User: What surface does this nanobody cover on its target, a stress-response A/B barrel domain-containing protein from Negativicutes?
Target sequence: MMIRHIFIAAMKEGVSEEIIREIAKKLRGLKEKYPTVRAGENLGWYANNTQVALTADFADKRSWEAFVNSPEHAAIARDSMKYYDPDFIFASQFELED
Starting nanobody: QVQLQESGGGLVQAGGSLRLSCAASGSISSYALMDWDRQAPGKQRELVATIYNTGDTEYADSVKGRFTISRDNAKNTVYLQMNSLKPEDTAVYYCNAFVRLRNGNYADYWGQGTQVTVSS

Co-folded model of the target and the binder:
Amino acid sequence: MMIRHIFIAAMKEGVSEEIIREIAKKLRGLKEKYPTVRAGENLGWYANNTQVALTADFADKRSWEAFVNSPEHAAIARDSMKYYDPDFIFASQFELED
Amino acid sequence: QVQLQESGGGLVQAGGSLRLSCAASGSISSYALMDWDRQAPGKQRELVATIYNTGDTEYADSVKGRFTISRDNAKNTVYLQMNSLKPEDTAVYYCNAFVRLRNGNYADYWGQGTQVTVSS
Repeated sequence: MMIRHIFIAAMKEGVSEEIIREIAKKLRGLKEKYPTVRAGENLGWYANNTQVALTADFADKRSWEAFVNSPEHAAIARDSMKYYDPDFIFASQFELED
Repeated sequence: QVQLQESGGGLVQAGGSLRLSCAASGSISSYALMDWDRQAPGKQRELVATIYNTGDTEYADSVKGRFTISRDNAKNTVYLQMNSLKPEDTAVYYCNAFVRLRNGNYADYWGQGTQVTVSS
């Protein structure tokens, strides 16, 4: 059984495209330790899209907890949190069907 | 809400040592990380040392080998041992806790700071 974790976030007003790109690059870098991570800038196909997204798949809650509690994740969150709009940070975890 | 209180600052001669403490009102074992930052007059605040919930640590290049961050989870306290102090270490030192909230978002909390003055 696989668990898919989804993270999406919007930026505060005035955050530059350069900063958004750097955040997406840092999130994508988590793939080095957590190979199922995929992350990037939102393509903006809907007007209300957020600015960054990450997905990752885990075997169970324990492996998901190891990811969210990792130093690598915490460092990115610390460096990026000041740019996120706190009202528009969302995550989901759901089971994948076979 | 997390409250942080720094202590242990003061005046010390170059080459001396000080130990800073940061007492937290909550359980520090649940925090994602805790930092020591510093701010010298007329300069921007800079990250000095980090301790993660795993116990891993990181340091700014300017303090590596001289400063050590550590924690005592039972006392909910983080420490900064500062050895071989230099006049350029003179600053207000701030404790910061970076905490994952129940909704999955994050918040950071700052202490009021403690002054460290290193005389030549």

Advisor: It covers a mostly helical patch running from the target's V68 to M81, beside a loop carrying P86 and a strand carrying I89. All structures and outcomes here are computed predictions, not measurements. Numbering is sequential along each chain, with no antibody scheme. Each variant is compared with the parent sequence, the best nanobody so far.

User: How does Y52I/D56E/R100I affect complex formation?

Advisor: It is predicted to be strongly disfavoured. In the parent, Y52 in CDR2 rests on target P71 and A75, D56 grazes P71, and R100 in CDR3 lies against target V68 and hydrogen-bonds to N69. The variant has no reliable modelled arrangement. It gives up both an aromatic ring and a hydrogen-bond donor, but with three swaps at once, none can be singled out.

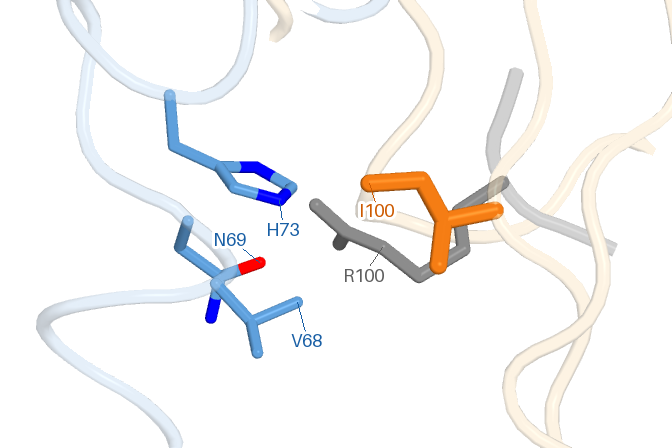
R100I is shown near target V68, N69 and H73, with the old side chain gray, the new one orange and target residues blue. These views use one predicted model apiece and draw its polar contacts as dashes; some don't hold up in repeat predictions, and the text doesn't count them.

User: If N53S were the only difference from the parent sequence, would binding stay the same?

Advisor: No, it is predicted to increase. N53 in CDR2 only brushes target N69, whereas serine hydrogen-bonds to that residue's backbone. The shorter side chain probably puts its hydroxyl at a suitable distance. Although the binder's Y106 stops leaning on target H73, this variant becomes the parent.

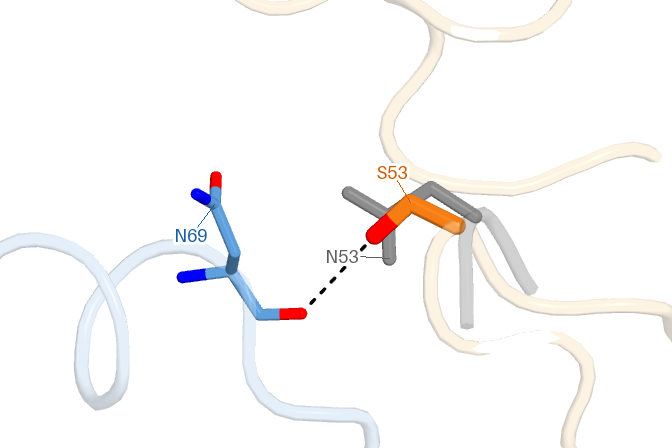
N53S is shown with target N69.

User: Gain, loss or no change from N103S?

Advisor: Essentially no change is predicted. Neither asparagine nor serine at this CDR3 position holds a lasting contact with the target, so the parent keeps N103.

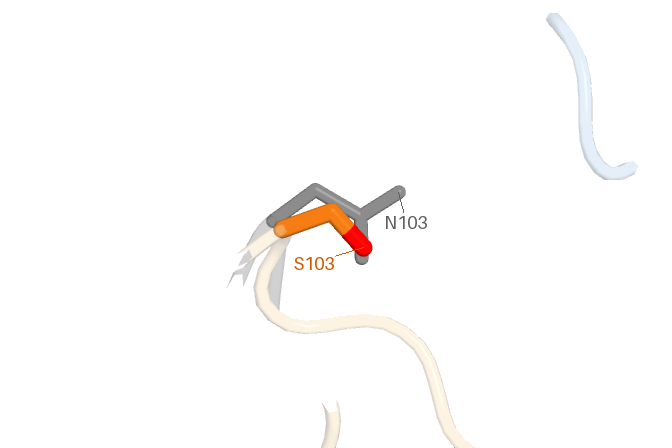
N103S is shown, with no target residue close enough to draw.

User: Would you keep Y52V or drop it?

Advisor: Drop it, since predicted binding suffers badly. The parent's tyrosine lies across target P71, A74 and A75, and with valine the model finds no dependable complex. Proline and alanines offer a shallow nonpolar surface that suits a flat ring, and valine is probably too short to cover it.

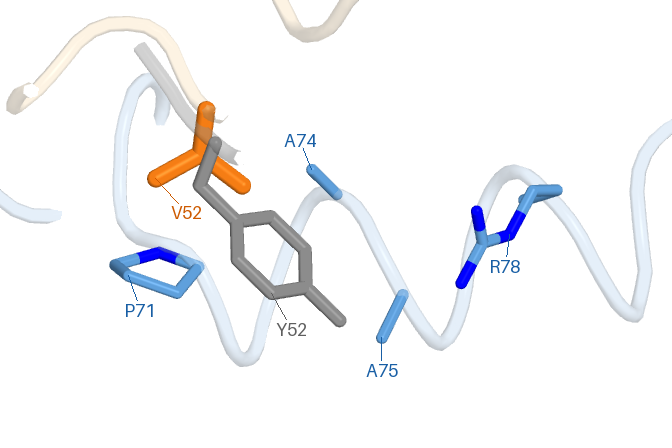
Y52V is shown with target P71, A74, A75 and R78.

User: What does A32R do to complex formation?

Advisor: It is predicted to be disfavoured. A32 in CDR1 has only a glancing contact with target A74. Arginine presses against A74 and N69 and hydrogen-bonds to N69 and the V68 backbone, but the binder's S53 loses its bond to the N69 backbone. The long side chain may crowd a spot that is already well served, so the parent stays.

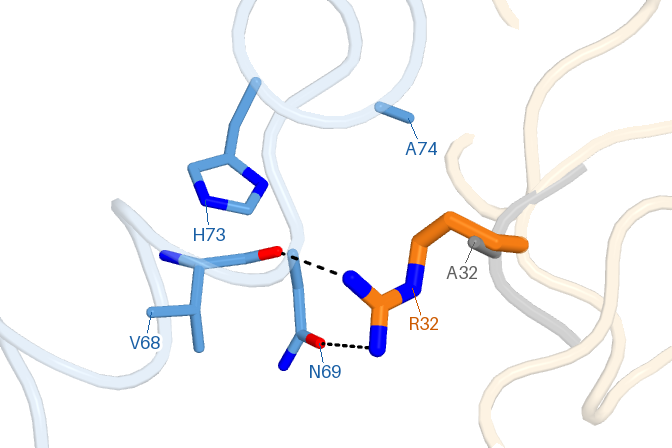
A32R is shown with target V68, N69, H73 and A74.

User: With E58D/N103S/N105K, would binding stay the same?

Advisor: No, the prediction is an increase, and all three swaps enter the parent. Positions 58 in CDR2 and 103 in CDR3 have no persistent target contact before or after. N105 in CDR3 skims target P86 and I89, while lysine hydrogen-bonds to the P86 backbone. Its reach and its amine make it a plausible contributor, and N103S alone is neutral, but N105K is not separated from E58D.

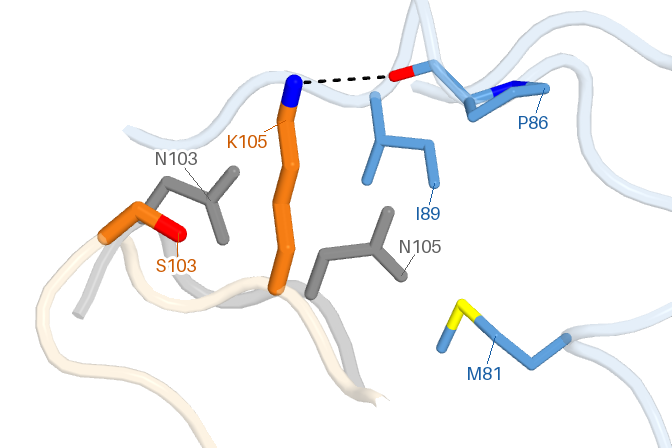
N105K and N103S are shown with target M81, P86 and I89.

User: Gain, loss or no change from A32K/D56E/Y106G?

Advisor: A large predicted loss, so the parent stands. There, A32 lightly touches target A74, D56 sits against P71, and Y106 in CDR3 covers A77 and M81. The variant cannot be placed on the target with confidence. Glycine removes a ring and loosens the loop, while lysine and glutamate add length near the helix, and any of these could contribute.

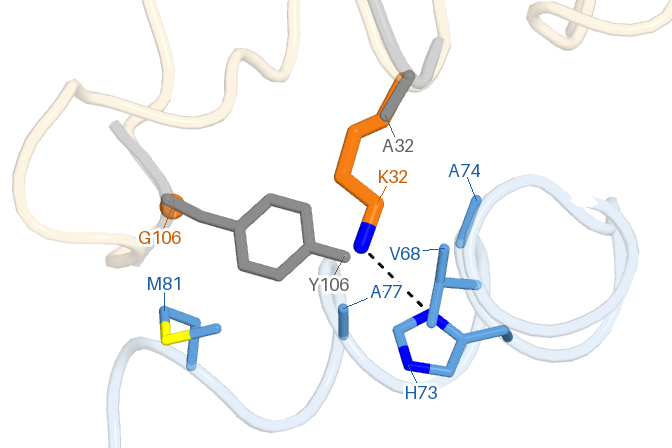
A32K and Y106G are shown with target V68, H73, A74, A77 and M81.

User: Keep or drop D35N/F98L/K105D?

Advisor: Drop it, as modelled binding weakens. D35 in CDR1 forms a salt bridge with target R78, which neutral asparagine merely brushes. F98 in CDR3 contacts target A77 and R78, while leucine contacts R78 and M81. Aspartate at 105 loses the bond to the target's P86 backbone and only skims P86 and I89.

The binder's Y106 gains packing and a hydrogen bond with target H73, evidently without compensating. The two lost polar interactions are reasonable suspects, though neither is isolated.

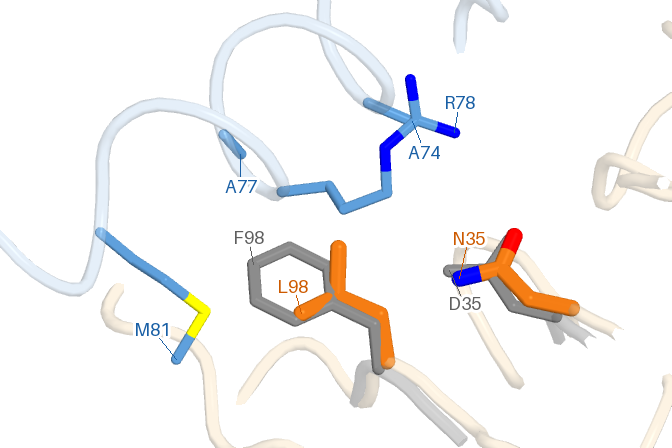
F98L and D35N are shown with target A74, A77, R78 and M81.

User: How does Y52W affect complex formation?

Advisor: It is predicted to be heavily disfavoured, and the parent is retained. Tryptophan covers the same target residues as tyrosine: P71, A74 and A75. Elsewhere, the binder's R100 loses its hydrogen bond to the target's V68 backbone, and Y106 gains packing and a hydrogen bond with H73. These shifts hardly explain so large a drop, but the bigger ring may alter how the nanobody sits.

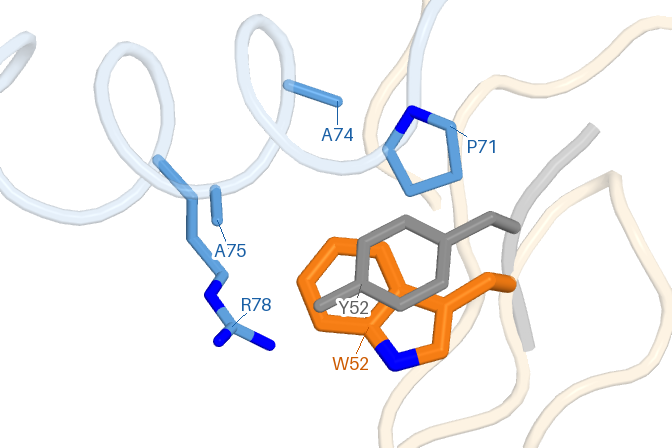
Y52W is shown with target P71, A74, A75 and R78.

User: If M34I were the only difference, would binding stay the same?

Advisor: Yes, it is expected to stay about the same. Although it lies in CDR1, neither hydrophobic side chain steadily engages the target. M34 remains.

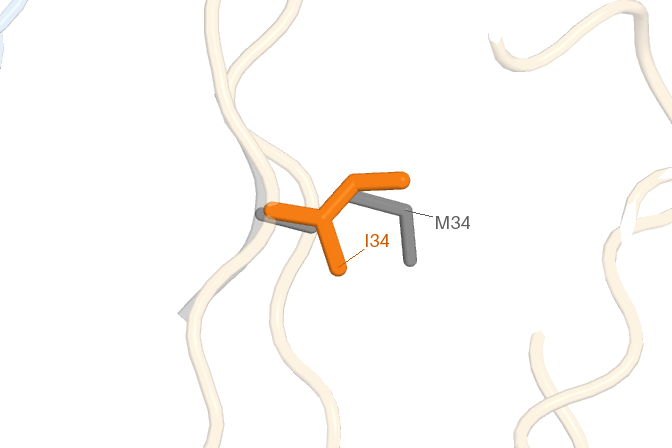
M34I is shown, with no target residue in drawing range.

User: Gain, loss or no change from A107E?

Advisor: No real change in predicted binding. This CDR3 position makes no lasting target contact as alanine or glutamate, so the added charge appears to have no partner there. The parent keeps alanine.

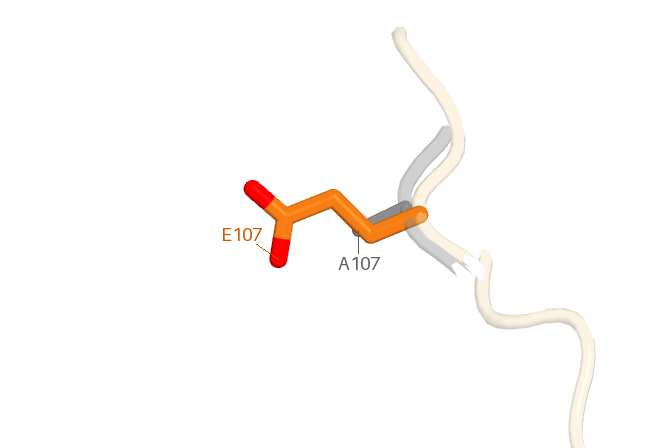
A107E is shown, with no target residue near enough to include.

User: Would you keep K105R or drop it?

Advisor: Either way, since predicted binding scarcely shifts. Arginine preserves lysine's hydrogen bond to the target's P86 backbone and adds some packing against that proline. Both are long, positive donors, which may be what reaching this loop takes. Lysine stays in the parent.

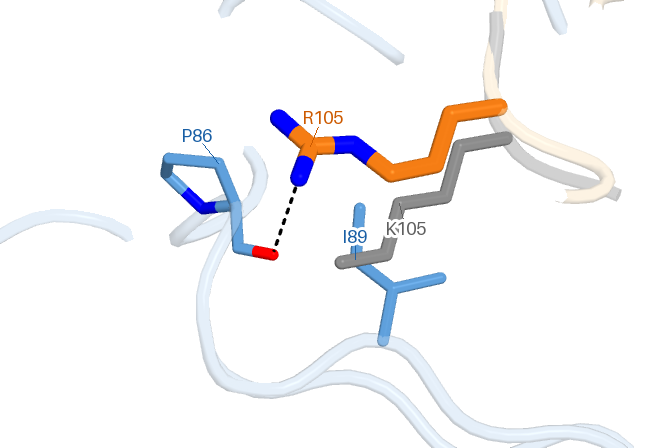
K105R is shown with target P86 and I89.

User: What does Y52R do to complex formation?

Advisor: It is predicted to be sharply disfavoured, so tyrosine stays. Its ring covers target P71, A74 and A75, whereas arginine yields no trustworthy bound structure. A flexible, charged chain is probably a poor match for that nonpolar patch, especially with the target's positive R78 nearby.

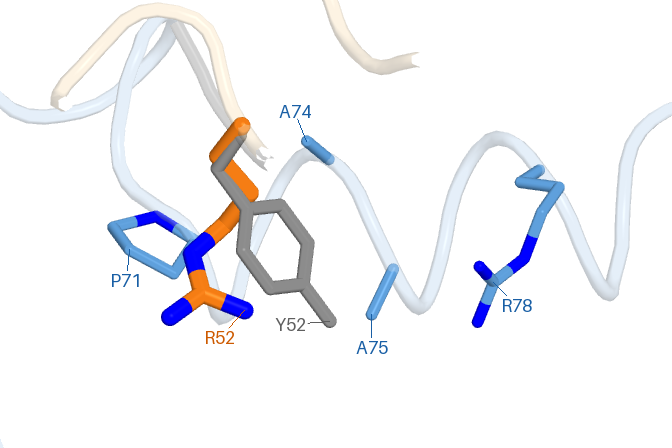
Y52R is laid onto the parent's pose, with target P71, A74, A75 and R78.

User: With T54I alone, would binding stay the same?

Advisor: No, it is predicted to decrease, and T54 is kept. Both threonine and isoleucine at this CDR2 position rest against target P71, so the contacts do not explain the loss. The extra bulk or the missing hydroxyl may matter.

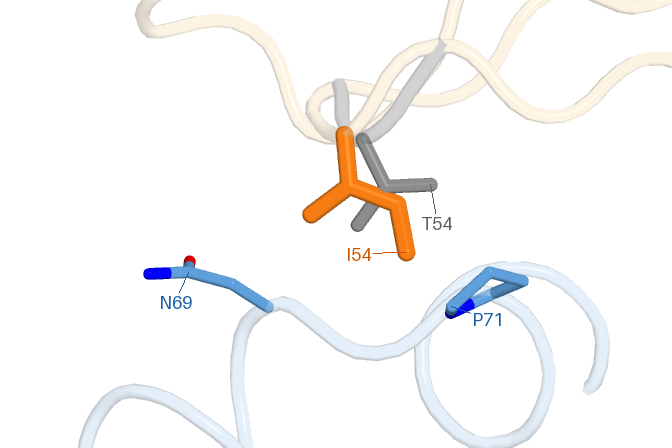
T54I is shown with target N69 and P71.

User: Gain, loss or no change from F98W?

Advisor: The prediction is little or no change. Phenylalanine lies against target A77 and R78, while tryptophan keeps only R78. Either ring can apparently lie along the arginine side chain, and the parent retains F98.

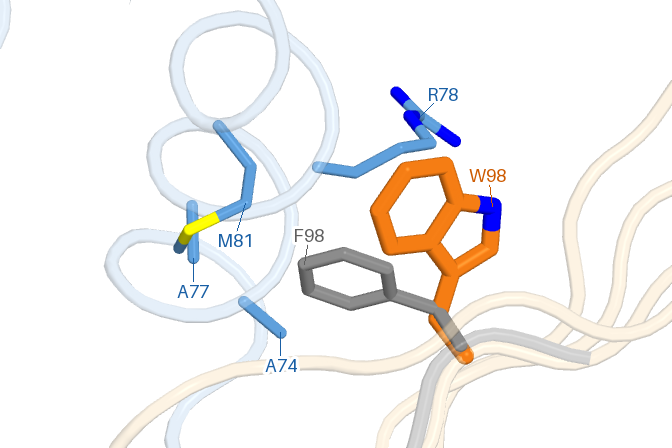
F98W is shown with target A74, A77, R78 and M81.

User: Keep or drop Y52V, this time in the current parent sequence?

Advisor: Drop it, because predicted binding again falls steeply. Tyrosine's cover of target P71, A74 and A75 gives way to a complex the model cannot settle. The swaps adopted at binder positions 58, 103 and 105 do not make up for the missing ring.

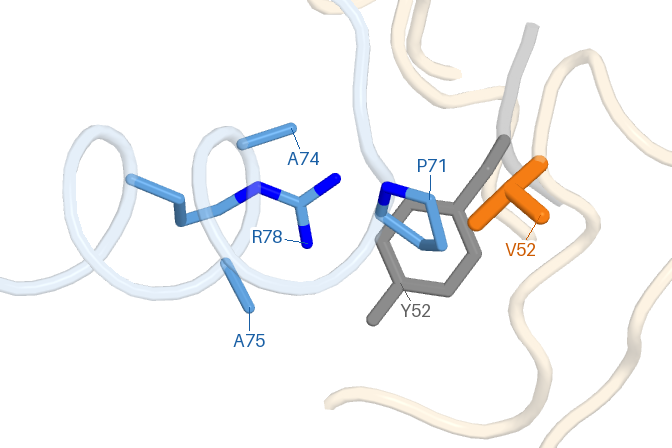
Y52V is shown beside target P71, A74, A75 and R78.

User: How does S53N affect complex formation?

Advisor: It is predicted to be disfavoured, so serine stays. Restoring asparagine trades the hydrogen bond to the target's N69 backbone for a faint contact, even as the binder's Y106 gains a bond to target H73. Both directions of this swap support serine's backbone bond being useful.

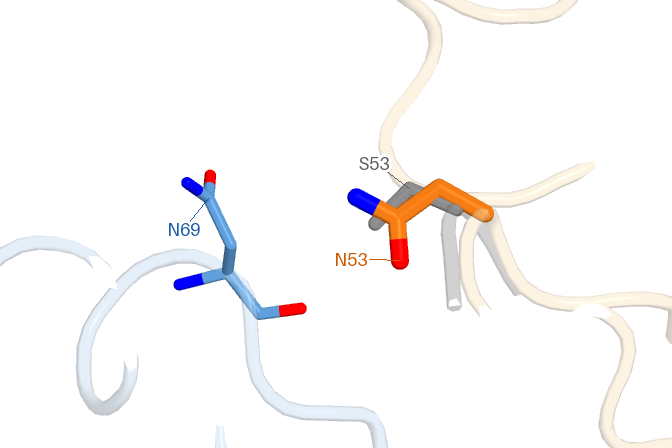
S53N is shown with target N69.

User: If D108S were the only difference, would binding stay the same?

Advisor: No, it is predicted to increase, and this variant becomes the parent. Neither residue at this CDR3 position has a steady target contact, so the contacts offer no explanation. An indirect effect on loop shape or local charge is possible.

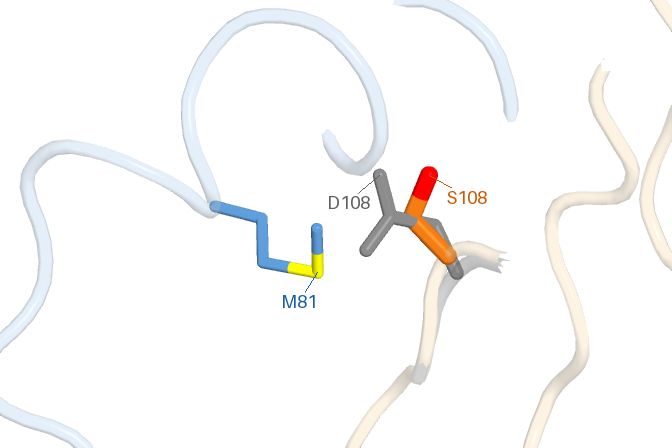
D108S is shown with target M81.

User: Gain, loss or no change from T50Y?

Advisor: A large predicted loss, leaving the parent unchanged. T50 in CDR2 hydrogen-bonds to target R78, and with tyrosine no convincing complex emerges. Tyrosine also has a hydroxyl, but carries it much farther out, on a ring that probably crowds the arginine.

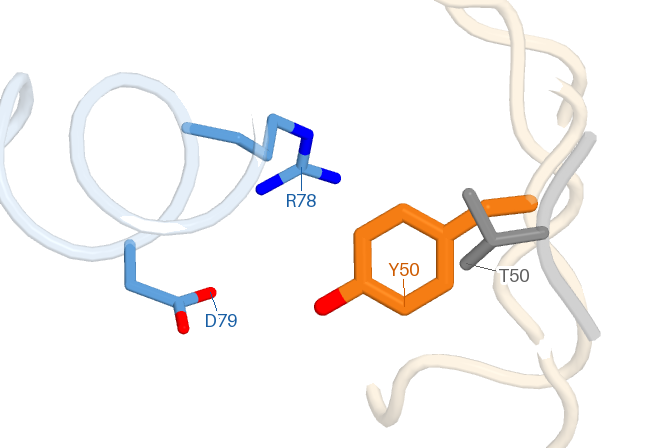
T50Y is shown with target R78 and D79.

User: Which design is best overall?

Advisor: The one carrying N53S/E58D/N103S/N105K/D108S. It is predicted to bind far better than the starting nanobody, with moderate confidence in the modelled interface.
Final sequence: QVQLQESGGGLVQAGGSLRLSCAASGSISSYALMDWDRQAPGKQRELVATIYSTGDTDYADSVKGRFTISRDNAKNTVYLQMNSLKPEDTAVYYCNAFVRLRSGKYASYWGQGTQVTVSS

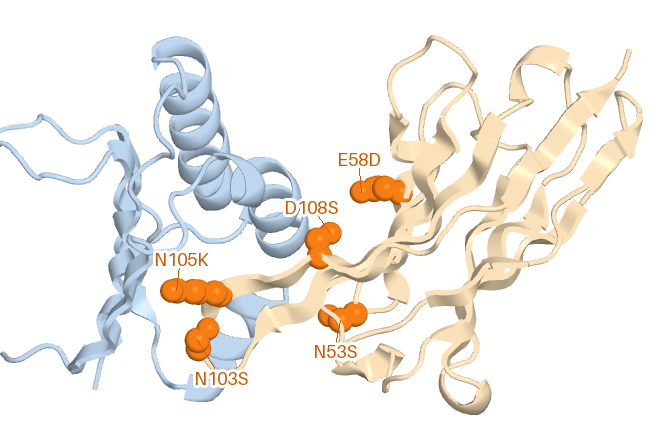
The whole final complex is shown with the target pale blue, the binder pale orange and side chains that differ from the start as orange spheres.

User: What does this target want from a binder?

Advisor: The predictions favour tyrosine at binder position 52, covering target P71, A74 and A75, with threonine at 54 and D56 alongside on P71. Target R78 is held by the binder's acidic D35 and small hydroxyl-bearing T50, and flanked by L33 and a ring at 98, either phenylalanine or tryptophan. The binder's Y106 covers target A77 and M81.

Around the edges, the favoured designs donate hydrogen bonds to the target's backbone: serine at 53 to N69, arginine at 100 to V68, and lysine or arginine at 105 to P86. The roles of D35, D56, R100 and Y106 are less certain, since they change only in combinations, and L33 is never varied. Serine is preferred to aspartate at 108 for unclear reasons, while the swaps at 34, 103 and 107 make little difference.

The predictions argue against valine, arginine or even tryptophan at 52, and against the bulkier side chains tried at 32, 50, 53 and 54. On this surface, a close fit appears to count for more than extra size or extra contacts.